Student: The target is an ArsR/SmtB family metalloregulator transcription factor from Actinomycetota.

Its sequence is: MANVGPYAIGGVTEQTQRIFAALSDPTRRAIFNHLTESGSATPTELADLYPISRQAVSKHLSLLGDAGLVTRTAQGRESIYTANPSGLDQVAVWMDQVDTAWTNRLQKLKRTVENT

The starting antibody Fv is: VH: EVQLVESGGGLVQPGGSLRLSCAASGFTFNFRRAHWVRQAPGKGLEWVASIIESYNKMYYADSVKGRFTISADTSKNTAYLQMNSLRAEDTAVYYCARDGYDDGIDAMAYWGQGTLVTVSS VL: DIQMTQSPSSLSASVGDRVTITCRASQSIDDFLAWYQQKPGKAPKLLIYSASILPSGVPSRFSGSRSGTDFTLTISSLQPEDFATYYCQQDDFRPFTFGQGTKVEIK

Backbone model:
Amino acid sequence: MANVGPYAIGGVTEQTQRIFAALSDPTRRAIFNHLTESGSATPTELADLYPISRQAVSKHLSLLGDAGLVTRTAQGRESIYTANPSGLDQVAVWMDQVDTAWTNRLQKLKRTVENT
Amino acid sequence: EVQLVESGGGLVQPGGSLRLSCAASGFTFNFRRAHWVRQAPGKGLEWVASIIESYNKMYYADSVKGRFTISADTSKNTAYLQMNSLRAEDTAVYYCARDGYDDGIDAMAYWGQGTLVTVSS
Amino acid sequence: DIQMTQSPSSLSASVGDRVTITCRASQSIDDFLAWYQQKPGKAPKLLIYSASILPSGVPSRFSGSRSGTDFTLTISSLQPEDFATYYCQQDDFRPFTFGQGTKVEIK
Repeated sequence: MANVGPYAIGGVTEQTQRIFAALSDPTRRAIFNHLTESGSATPTELADLYPISRQAVSKHLSLLGDAGLVTRTAQGRESIYTANPSGLDQVAVWMDQVDTAWTNRLQKLKRTVENT
Repeated sequence: EVQLVESGGGLVQPGGSLRLSCAASGFTFNFRRAHWVRQAPGKGLEWVASIIESYNKMYYADSVKGRFTISADTSKNTAYLQMNSLRAEDTAVYYCARDGYDDGIDAMAYWGQGTLVTVSS
Repeated sequence: DIQMTQSPSSLSASVGDRVTITCRASQSIDDFLAWYQQKPGKAPKLLIYSASILPSGVPSRFSGSRSGTDFTLTISSLQPEDFATYYCQQDDFRPFTFGQGTKVEIK
């Protein structure tokens, strides 16, 4: 992890760690990406799309929910899941911090190289 | 009233082909999920194929992959099973079935009466 | 593939008896199990889905339960119209496999 301080801006490193853990699995990441593209899906629809069991889909959705990346609302006997539009906010803050640090280092290196 | 009616069964020689049809009526939605299930004489039930029309996904039992093709025509409210390279072990009554998803039932709630396919020399 | 082992293969019972049919999955399938009734010469009929839920129109004498990978169909008081073959089916993961069936006959 870049040395930008584990508890710096936006507060909770635990939440950022949950997001990284939730998106580390390729199948779970594919489910999340599908939800961002389609807007919503039920567990049964996701099981129709991917070569995993219905119980595995439910577990993936639960882990995404625990990380705040999806929300659940009732639809009859099944739940409908949607991607949380602000679910990646803490990761976006961290990425901006890292990008700023790299930009500053590259500017400093560029000035050093250009001074014969 | 929901009805499923299969047709297209009959006697065919090994290596031959048949096309089964499943005409649905009484639905305002048709093919979220449709299935073909077969039953050999005196035997149990065997899942053969499924189609999820909204995602254009088709799934097959290993015993029929490469030989059978499931499809649907939503304008005719009809599902099909194209069966090629037929073998004696394909002899069965073929049922079409559909989920009851309109009522929140994601199991095979609706069945046709079946059509007999006999593969014999 | 998920194997569904159904027992007994057949049983004889009298009208009014409590009948129990079991089905065991070869791995966890959660509650993704259905029960079907089939009378001779007829298509299967859905009795139970999601292990324990009765569709509308199914008599309340039918019930389903789960303990781990063991599933049970119970008929609390057998009626003459209940003589049929019963199949369990897992619908957790393709291929959607059926048990081999249990034939219920009148004694």

Where is the site?

Tutor: It covers a helix carrying Glu45 and Asp48, the following loop, Arg54 and Gln55 in the next helix, and Arg77 and Glu78. All structures and binding effects here are computed, not measured. Binder residues are marked VH or VL, unmarked residues are the target's, and numbering is sequential along each chain.

Student: VL Phe93 in CDR-L3 lies against Pro51, Ile52 and Ser53. What does VL Phe93 to Leu do?

Tutor: Predicted affinity holds about level, so the starting sequence remains the working design. Leucine loses Pro51, while VL Arg94 gains a salt bridge to Asp48, which may compensate.

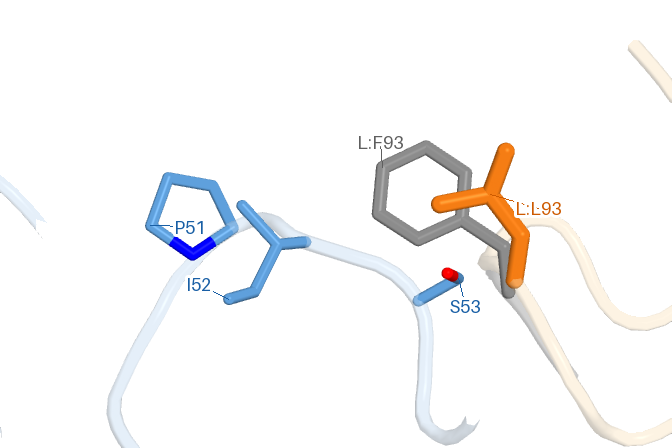
VL Phe93 to Leu beside Pro51, Ile52 and Ser53, with the old side chain gray, the new orange and target residues blue. Throughout, dashed lines are the polar contacts of just the one model drawn; the text counts only contacts that most of the models share.

Student: And VH Ser54 to Lys, in CDR-H2? The serine has no lasting target contact.

Tutor: Predicted affinity rises, and this becomes the working design. Lysine forms a salt bridge with Glu45, the likely source of the gain, and VH Asp106 settles against Thr44.

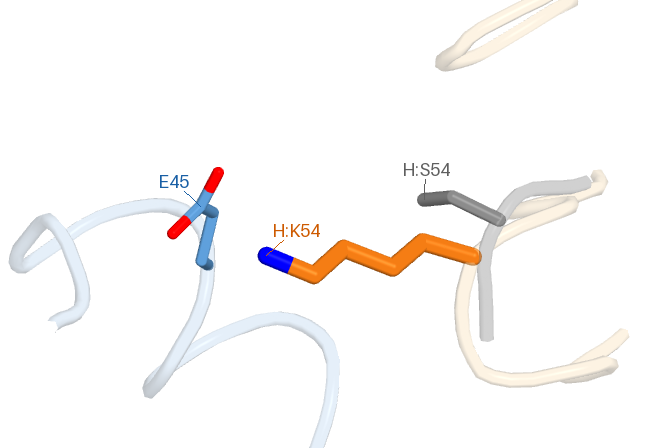
VH Ser54 to Lys beside Glu45.

Student: What about VH Tyr59 to Arg, VH Asp103 to Glu and VL Phe93 to Ile? The originals respectively hydrogen-bond to Asp48's backbone, graze Arg77 and cover Pro51 through Ser53.

Tutor: Predicted affinity falls, and the design is dropped. Both VH contacts persist and VL Arg94 pairs with Asp48, but isoleucine reaches only Ser53. Reduced loop packing may contribute, though no substitution is isolated.

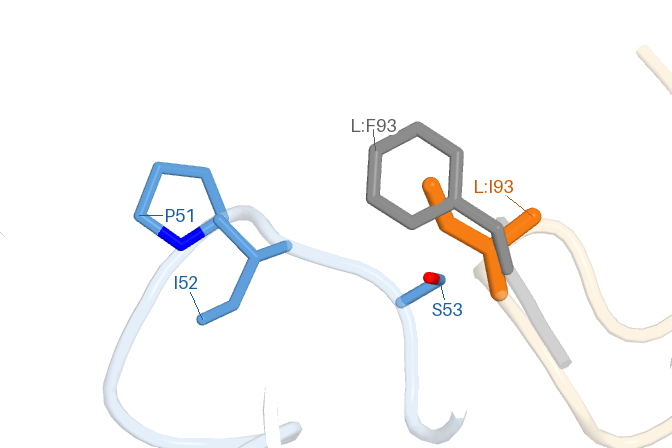
VL Phe93 to Ile beside Pro51, Ile52 and Ser53.

Student: Suppose VH Asp103 to Glu, in CDR-H3, comes with VH Ile52 to Ser and VL Tyr49 to Phe. The aspartate grazes Arg77, the isoleucine rests on Asp48, and the framework tyrosine hydrogen-bonds to Arg77.

Tutor: Predicted affinity increases, and all three are kept. Glutamate still grazes Arg77, serine touches Asp48, and phenylalanine lies against Arg77. VH Arg32 gains a salt bridge to Glu78, while VH Lys54 leans on Glu45 and hydrogen-bonds to Ser40's backbone. The loops may fit more closely, but credit belongs to the group.

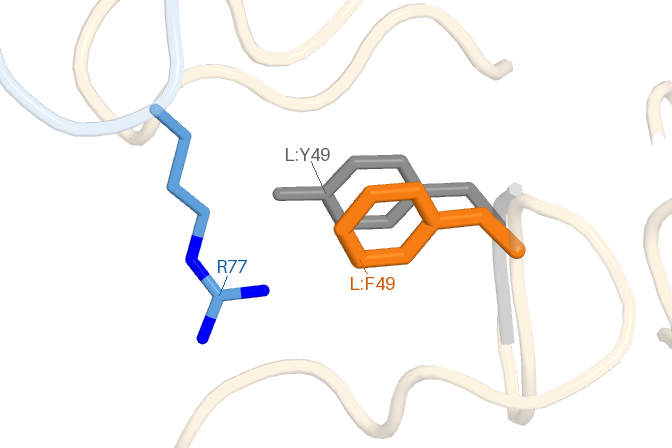
VL Tyr49 to Phe beside Arg77.

Student: VH Arg33 touches Thr44 and forms a salt bridge with Asp48, VL Ile29 brushes Gln55, and VL Phe93 covers the target's loop. How do VH Arg33 to Ile, VL Ile29 to Ala and VL Phe93 to Trp fare?

Tutor: Predicted affinity falls sharply, so none is kept. No reliable binding geometry emerges. Removing the charge facing Asp48 is one plausible cause.

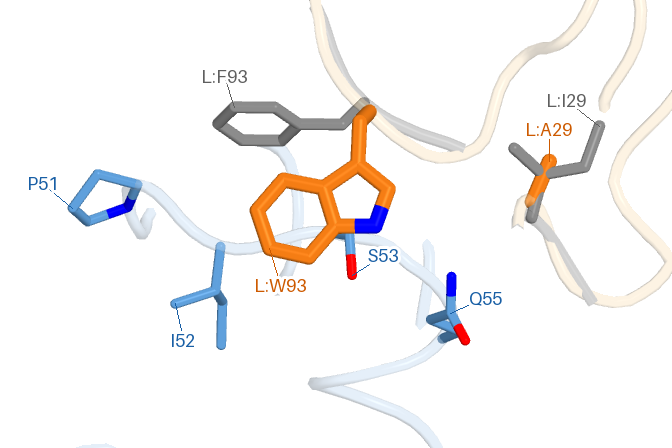
VL Phe93 to Trp and VL Ile29 to Ala, overlaid on the earlier pose beside Pro51, Ile52, Ser53 and Gln55.

Student: What of VH Lys54 to Leu, VL Phe32 to Glu and VL Phe93 to Val? The lysine engages Ser40 and Glu45, VL Phe32 lies against Arg54 and Gln55, and VL Phe93 spans Pro51 through Ser53.

Tutor: A large decrease in predicted affinity rules this design out. Its placement is uncertain, but losing a salt bridge and two aromatic surfaces could explain the result.

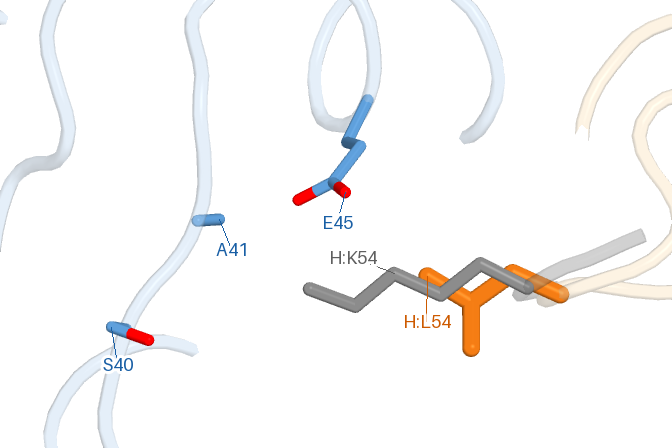
VH Lys54 to Leu beside Ser40, Ala41 and Glu45.

Student: VH Arg32 in CDR-H1 pairs with Glu78. What follows from VH Arg32 to Gln?

Tutor: Predicted affinity decreases, so arginine stays. Glutamine only brushes Glu45. Although VL Ile53 now meets Arg77, Glu78 sits near the like-charged VH Asp106, suggesting that arginine helps offset this cluster of acids.

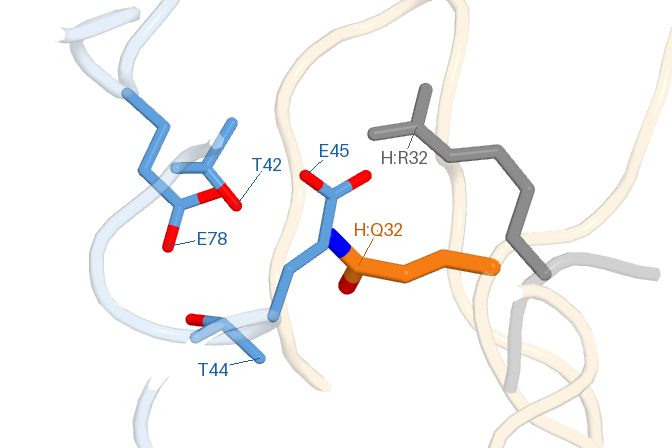
VH Arg32 to Gln beside Thr42, Thr44, Glu45 and Glu78.

Student: And VL Phe32 to Pro, replacing the CDR-L1 ring against Arg54 and Gln55?

Tutor: Predicted affinity falls steeply, and the ring is retained. The contacts cannot be assigned confidently. Proline offers less packing surface and restricts the backbone, so it may also reshape the loop.

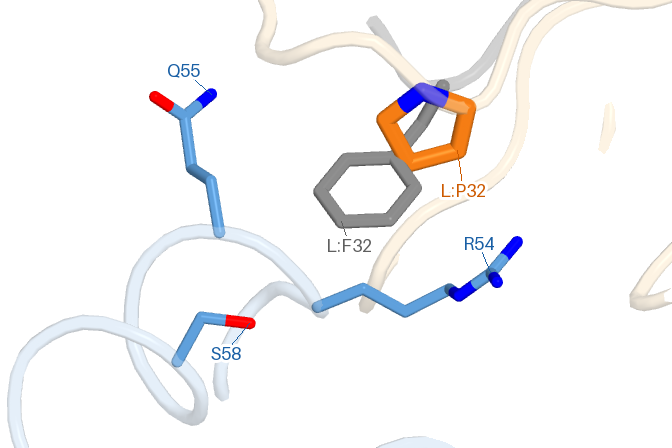
VL Phe32 to Pro, overlaid on the earlier pose beside Arg54, Gln55 and Ser58.

Student: Consider VH Ser52 to His, VH Tyr101 to His and VL Phe32 to Lys. The serine touches Asp48, the tyrosine skims Glu78, and the phenylalanine meets Arg54 and Gln55.

Tutor: Predicted affinity decreases greatly, and the working design stands. There is no dependable model of the complex. Lysine might repel Arg54, or histidine might crowd Asp48.

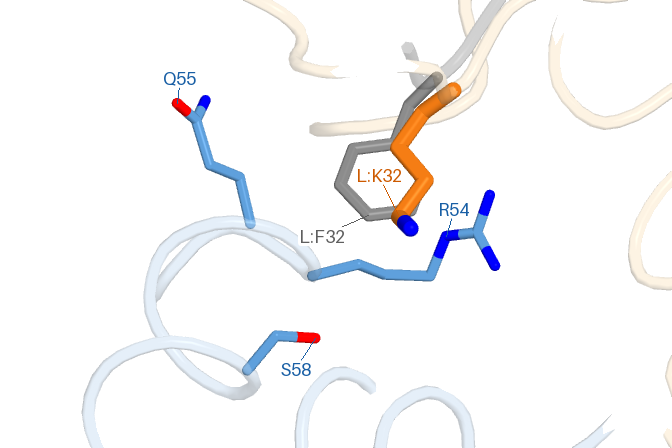
VL Phe32 to Lys beside Arg54, Gln55 and Ser58.

Student: What does VH Arg33 to Asp do alone? That CDR-H1 arginine rests on Thr44 and pairs with Asp48.

Tutor: Predicted affinity falls a long way, so arginine remains. Aspartate faces Asp48, probably turning attraction into repulsion. VH Ser52 gains a hydrogen bond to Asp48, but VH Arg32 loses its bond to Glu78, VH Lys54 to Ser40, and VH Tyr55 to His34.

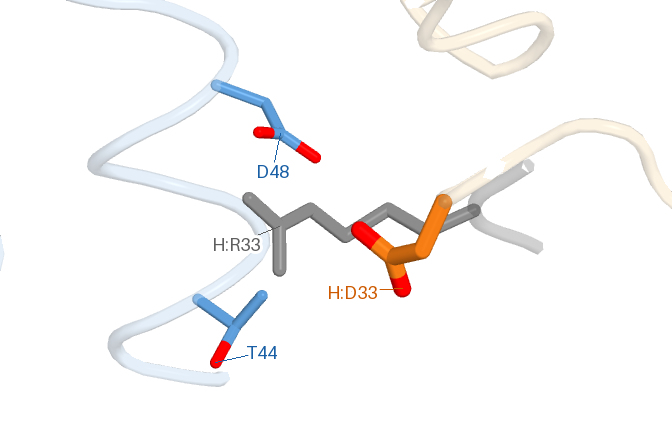
VH Arg33 to Asp beside Thr44 and Asp48.

Student: How about VH Arg32 to Tyr, VH Arg33 to Lys and VL Arg94 to Tyr? These arginines respectively engage Glu78, Thr44 and Asp48, and the backbone of Ala47 and Tyr50.

Tutor: The design is discarded because predicted affinity decreases sharply. Its binding geometry is unresolved. Keeping a positive charge at VH position 33 apparently isn't enough when all three arginines go.

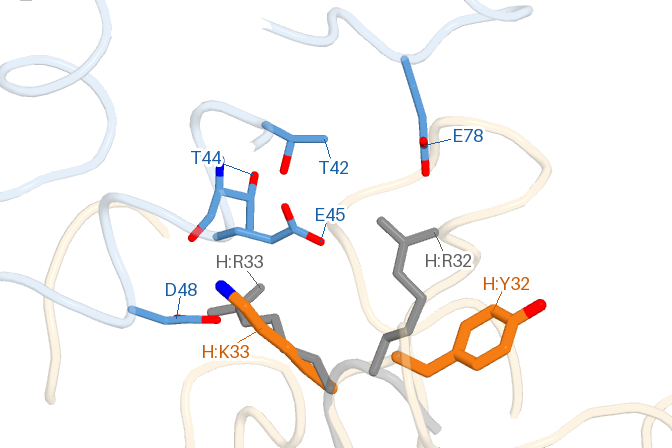
VH Arg33 to Lys and VH Arg32 to Tyr, overlaid on the earlier pose beside Thr42, Thr44, Glu45, Asp48 and Glu78.

Student: VH Tyr55 in CDR-H2 hydrogen-bonds to His34 and lies against it, Glu45 and Leu49. What happens with VH Tyr55 to Asn?

Tutor: Predicted affinity hardly moves, and tyrosine stays. Asparagine keeps only Leu49, and VH Lys54 loses its bond to Ser40. The contacts don't explain this tolerance.

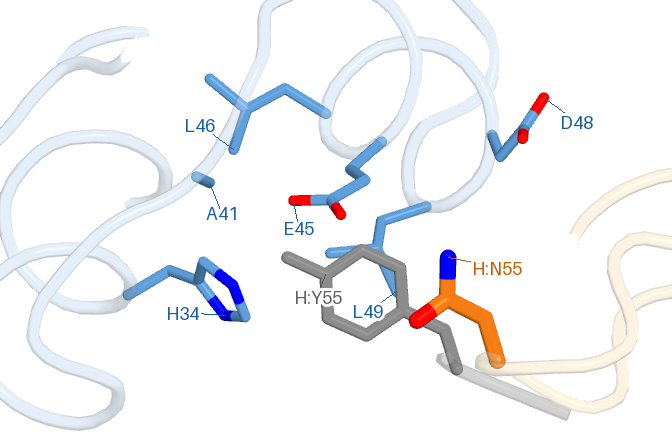
VH Tyr55 to Asn beside His34, Glu45, Leu49 and neighboring residues.

Student: And VH Tyr59 to Arg by itself, where the CDR-H2 tyrosine hydrogen-bonds to Asp48's backbone?

Tutor: Predicted affinity rises, and arginine joins the working design. It makes the same backbone contact, so the gain may reflect positive charge near the acidic helix. Its earlier companions, or the different background, may have masked the benefit.

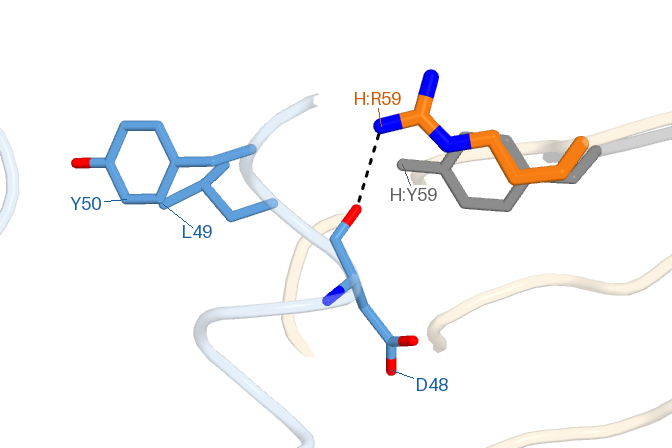
VH Tyr59 to Arg beside Asp48, Leu49 and Tyr50.

Student: What does VL Phe32 to Asp do, where the ring meets Arg54 and Gln55?

Tutor: Predicted affinity decreases, so phenylalanine is kept. Aspartate forms a salt bridge with Arg54, and VL Ile53 meets Arg77. However, Arg54 loses its salt bridge to VH Asp106 and its hydrogen bond to VL Asp91's backbone. The new acid seems to compete for an arginine that already has partners.

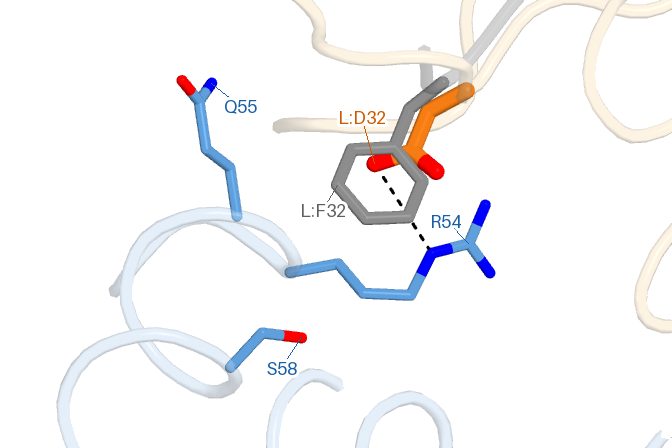
VL Phe32 to Asp beside Arg54, Gln55 and Ser58.

Student: Take VH Phe29 to Ser, VL Ile53 to Leu and VL Phe93 to Ile. The first position has no stable target contact, the second skims Arg77, and the third covers Pro51 through Ser53.

Tutor: Predicted affinity is about unchanged, and none is adopted. Serine stays off the target, leucine skims Arg77, and isoleucine touches only Ser53. Full coverage of that loop appears dispensable here.

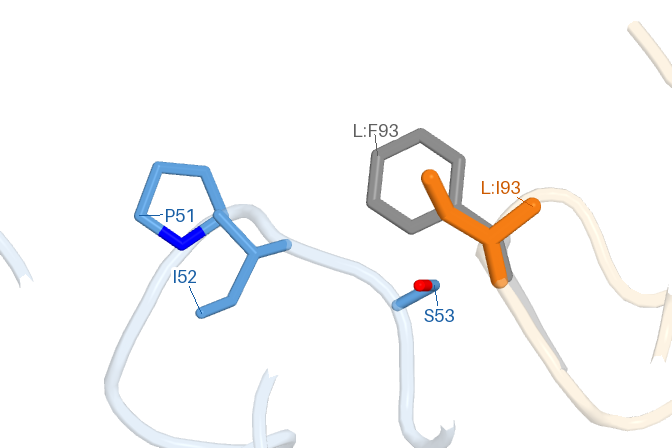
VL Phe93 to Ile beside Pro51, Ile52 and Ser53.

Student: And VH Phe29 to Ser alone, at that CDR-H1 position without a lasting contact?

Tutor: Predicted affinity stays much the same, leaving the working design as it is. Serine doesn't engage the target either, which probably explains it.

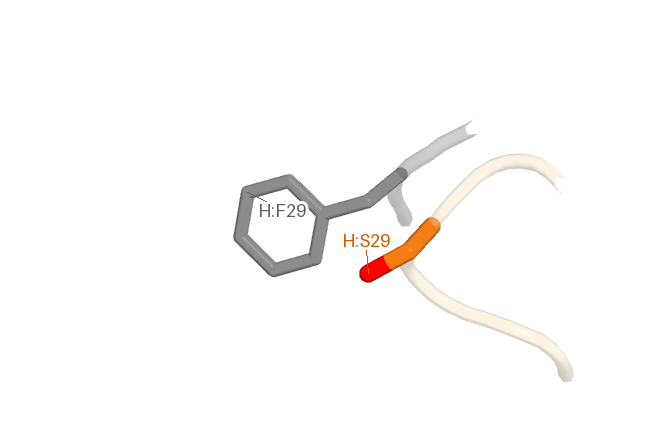
VH Phe29 to Ser, with no target residue near enough to draw.

Student: Which design is best overall?

Tutor: The one carrying VH Ile52 to Ser, VH Ser54 to Lys, VH Tyr59 to Arg, VH Asp103 to Glu and VL Tyr49 to Phe. Predicted affinity rises greatly over the start, with moderate confidence in the modelled interface.

Its sequence is: VH: EVQLVESGGGLVQPGGSLRLSCAASGFTFNFRRAHWVRQAPGKGLEWVASISEKYNKMRYADSVKGRFTISADTSKNTAYLQMNSLRAEDTAVYYCARDGYDEGIDAMAYWGQGTLVTVSS VL: DIQMTQSPSSLSASVGDRVTITCRASQSIDDFLAWYQQKPGKAPKLLIFSASILPSGVPSRFSGSRSGTDFTLTISSLQPEDFATYYCQQDDFRPFTFGQGTKVEIK

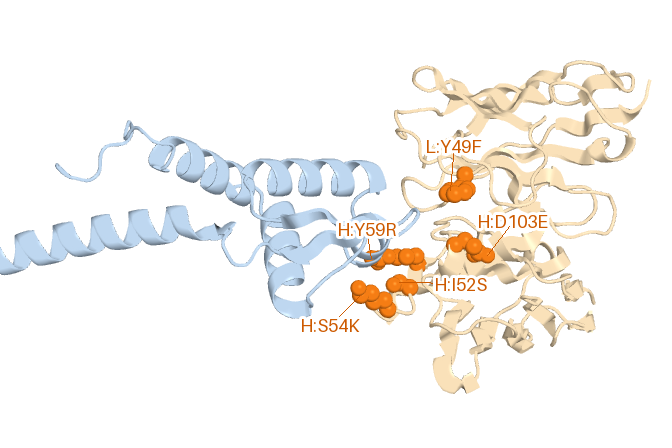
The final complex, with the target pale blue, the binder pale orange and side chains that differ from the start as orange spheres.

Student: What does this target want from a binder?

Tutor: The predictions favor positive VH side chains facing its acids: VH Arg32 at Glu78, VH Lys54 at Glu45, and VH Arg33 and VH Arg59 at Asp48. Single substitutions support each. VH Ser52, VH Glu103 and VL Phe49 are supported only together.

Against Arg54 and Gln55, they favor the aromatic VL Phe32. VH Asp106, VL Asp91 and VL Asp92 supply polar partners there, though none is varied. VH positions 29 and 55 and VL position 93 can tolerate smaller side chains.

For predicted affinity, avoid an acid at VH position 33, losing the charge at VH position 32, or replacing VL Phe32 with proline or aspartate, even when a new salt bridge results.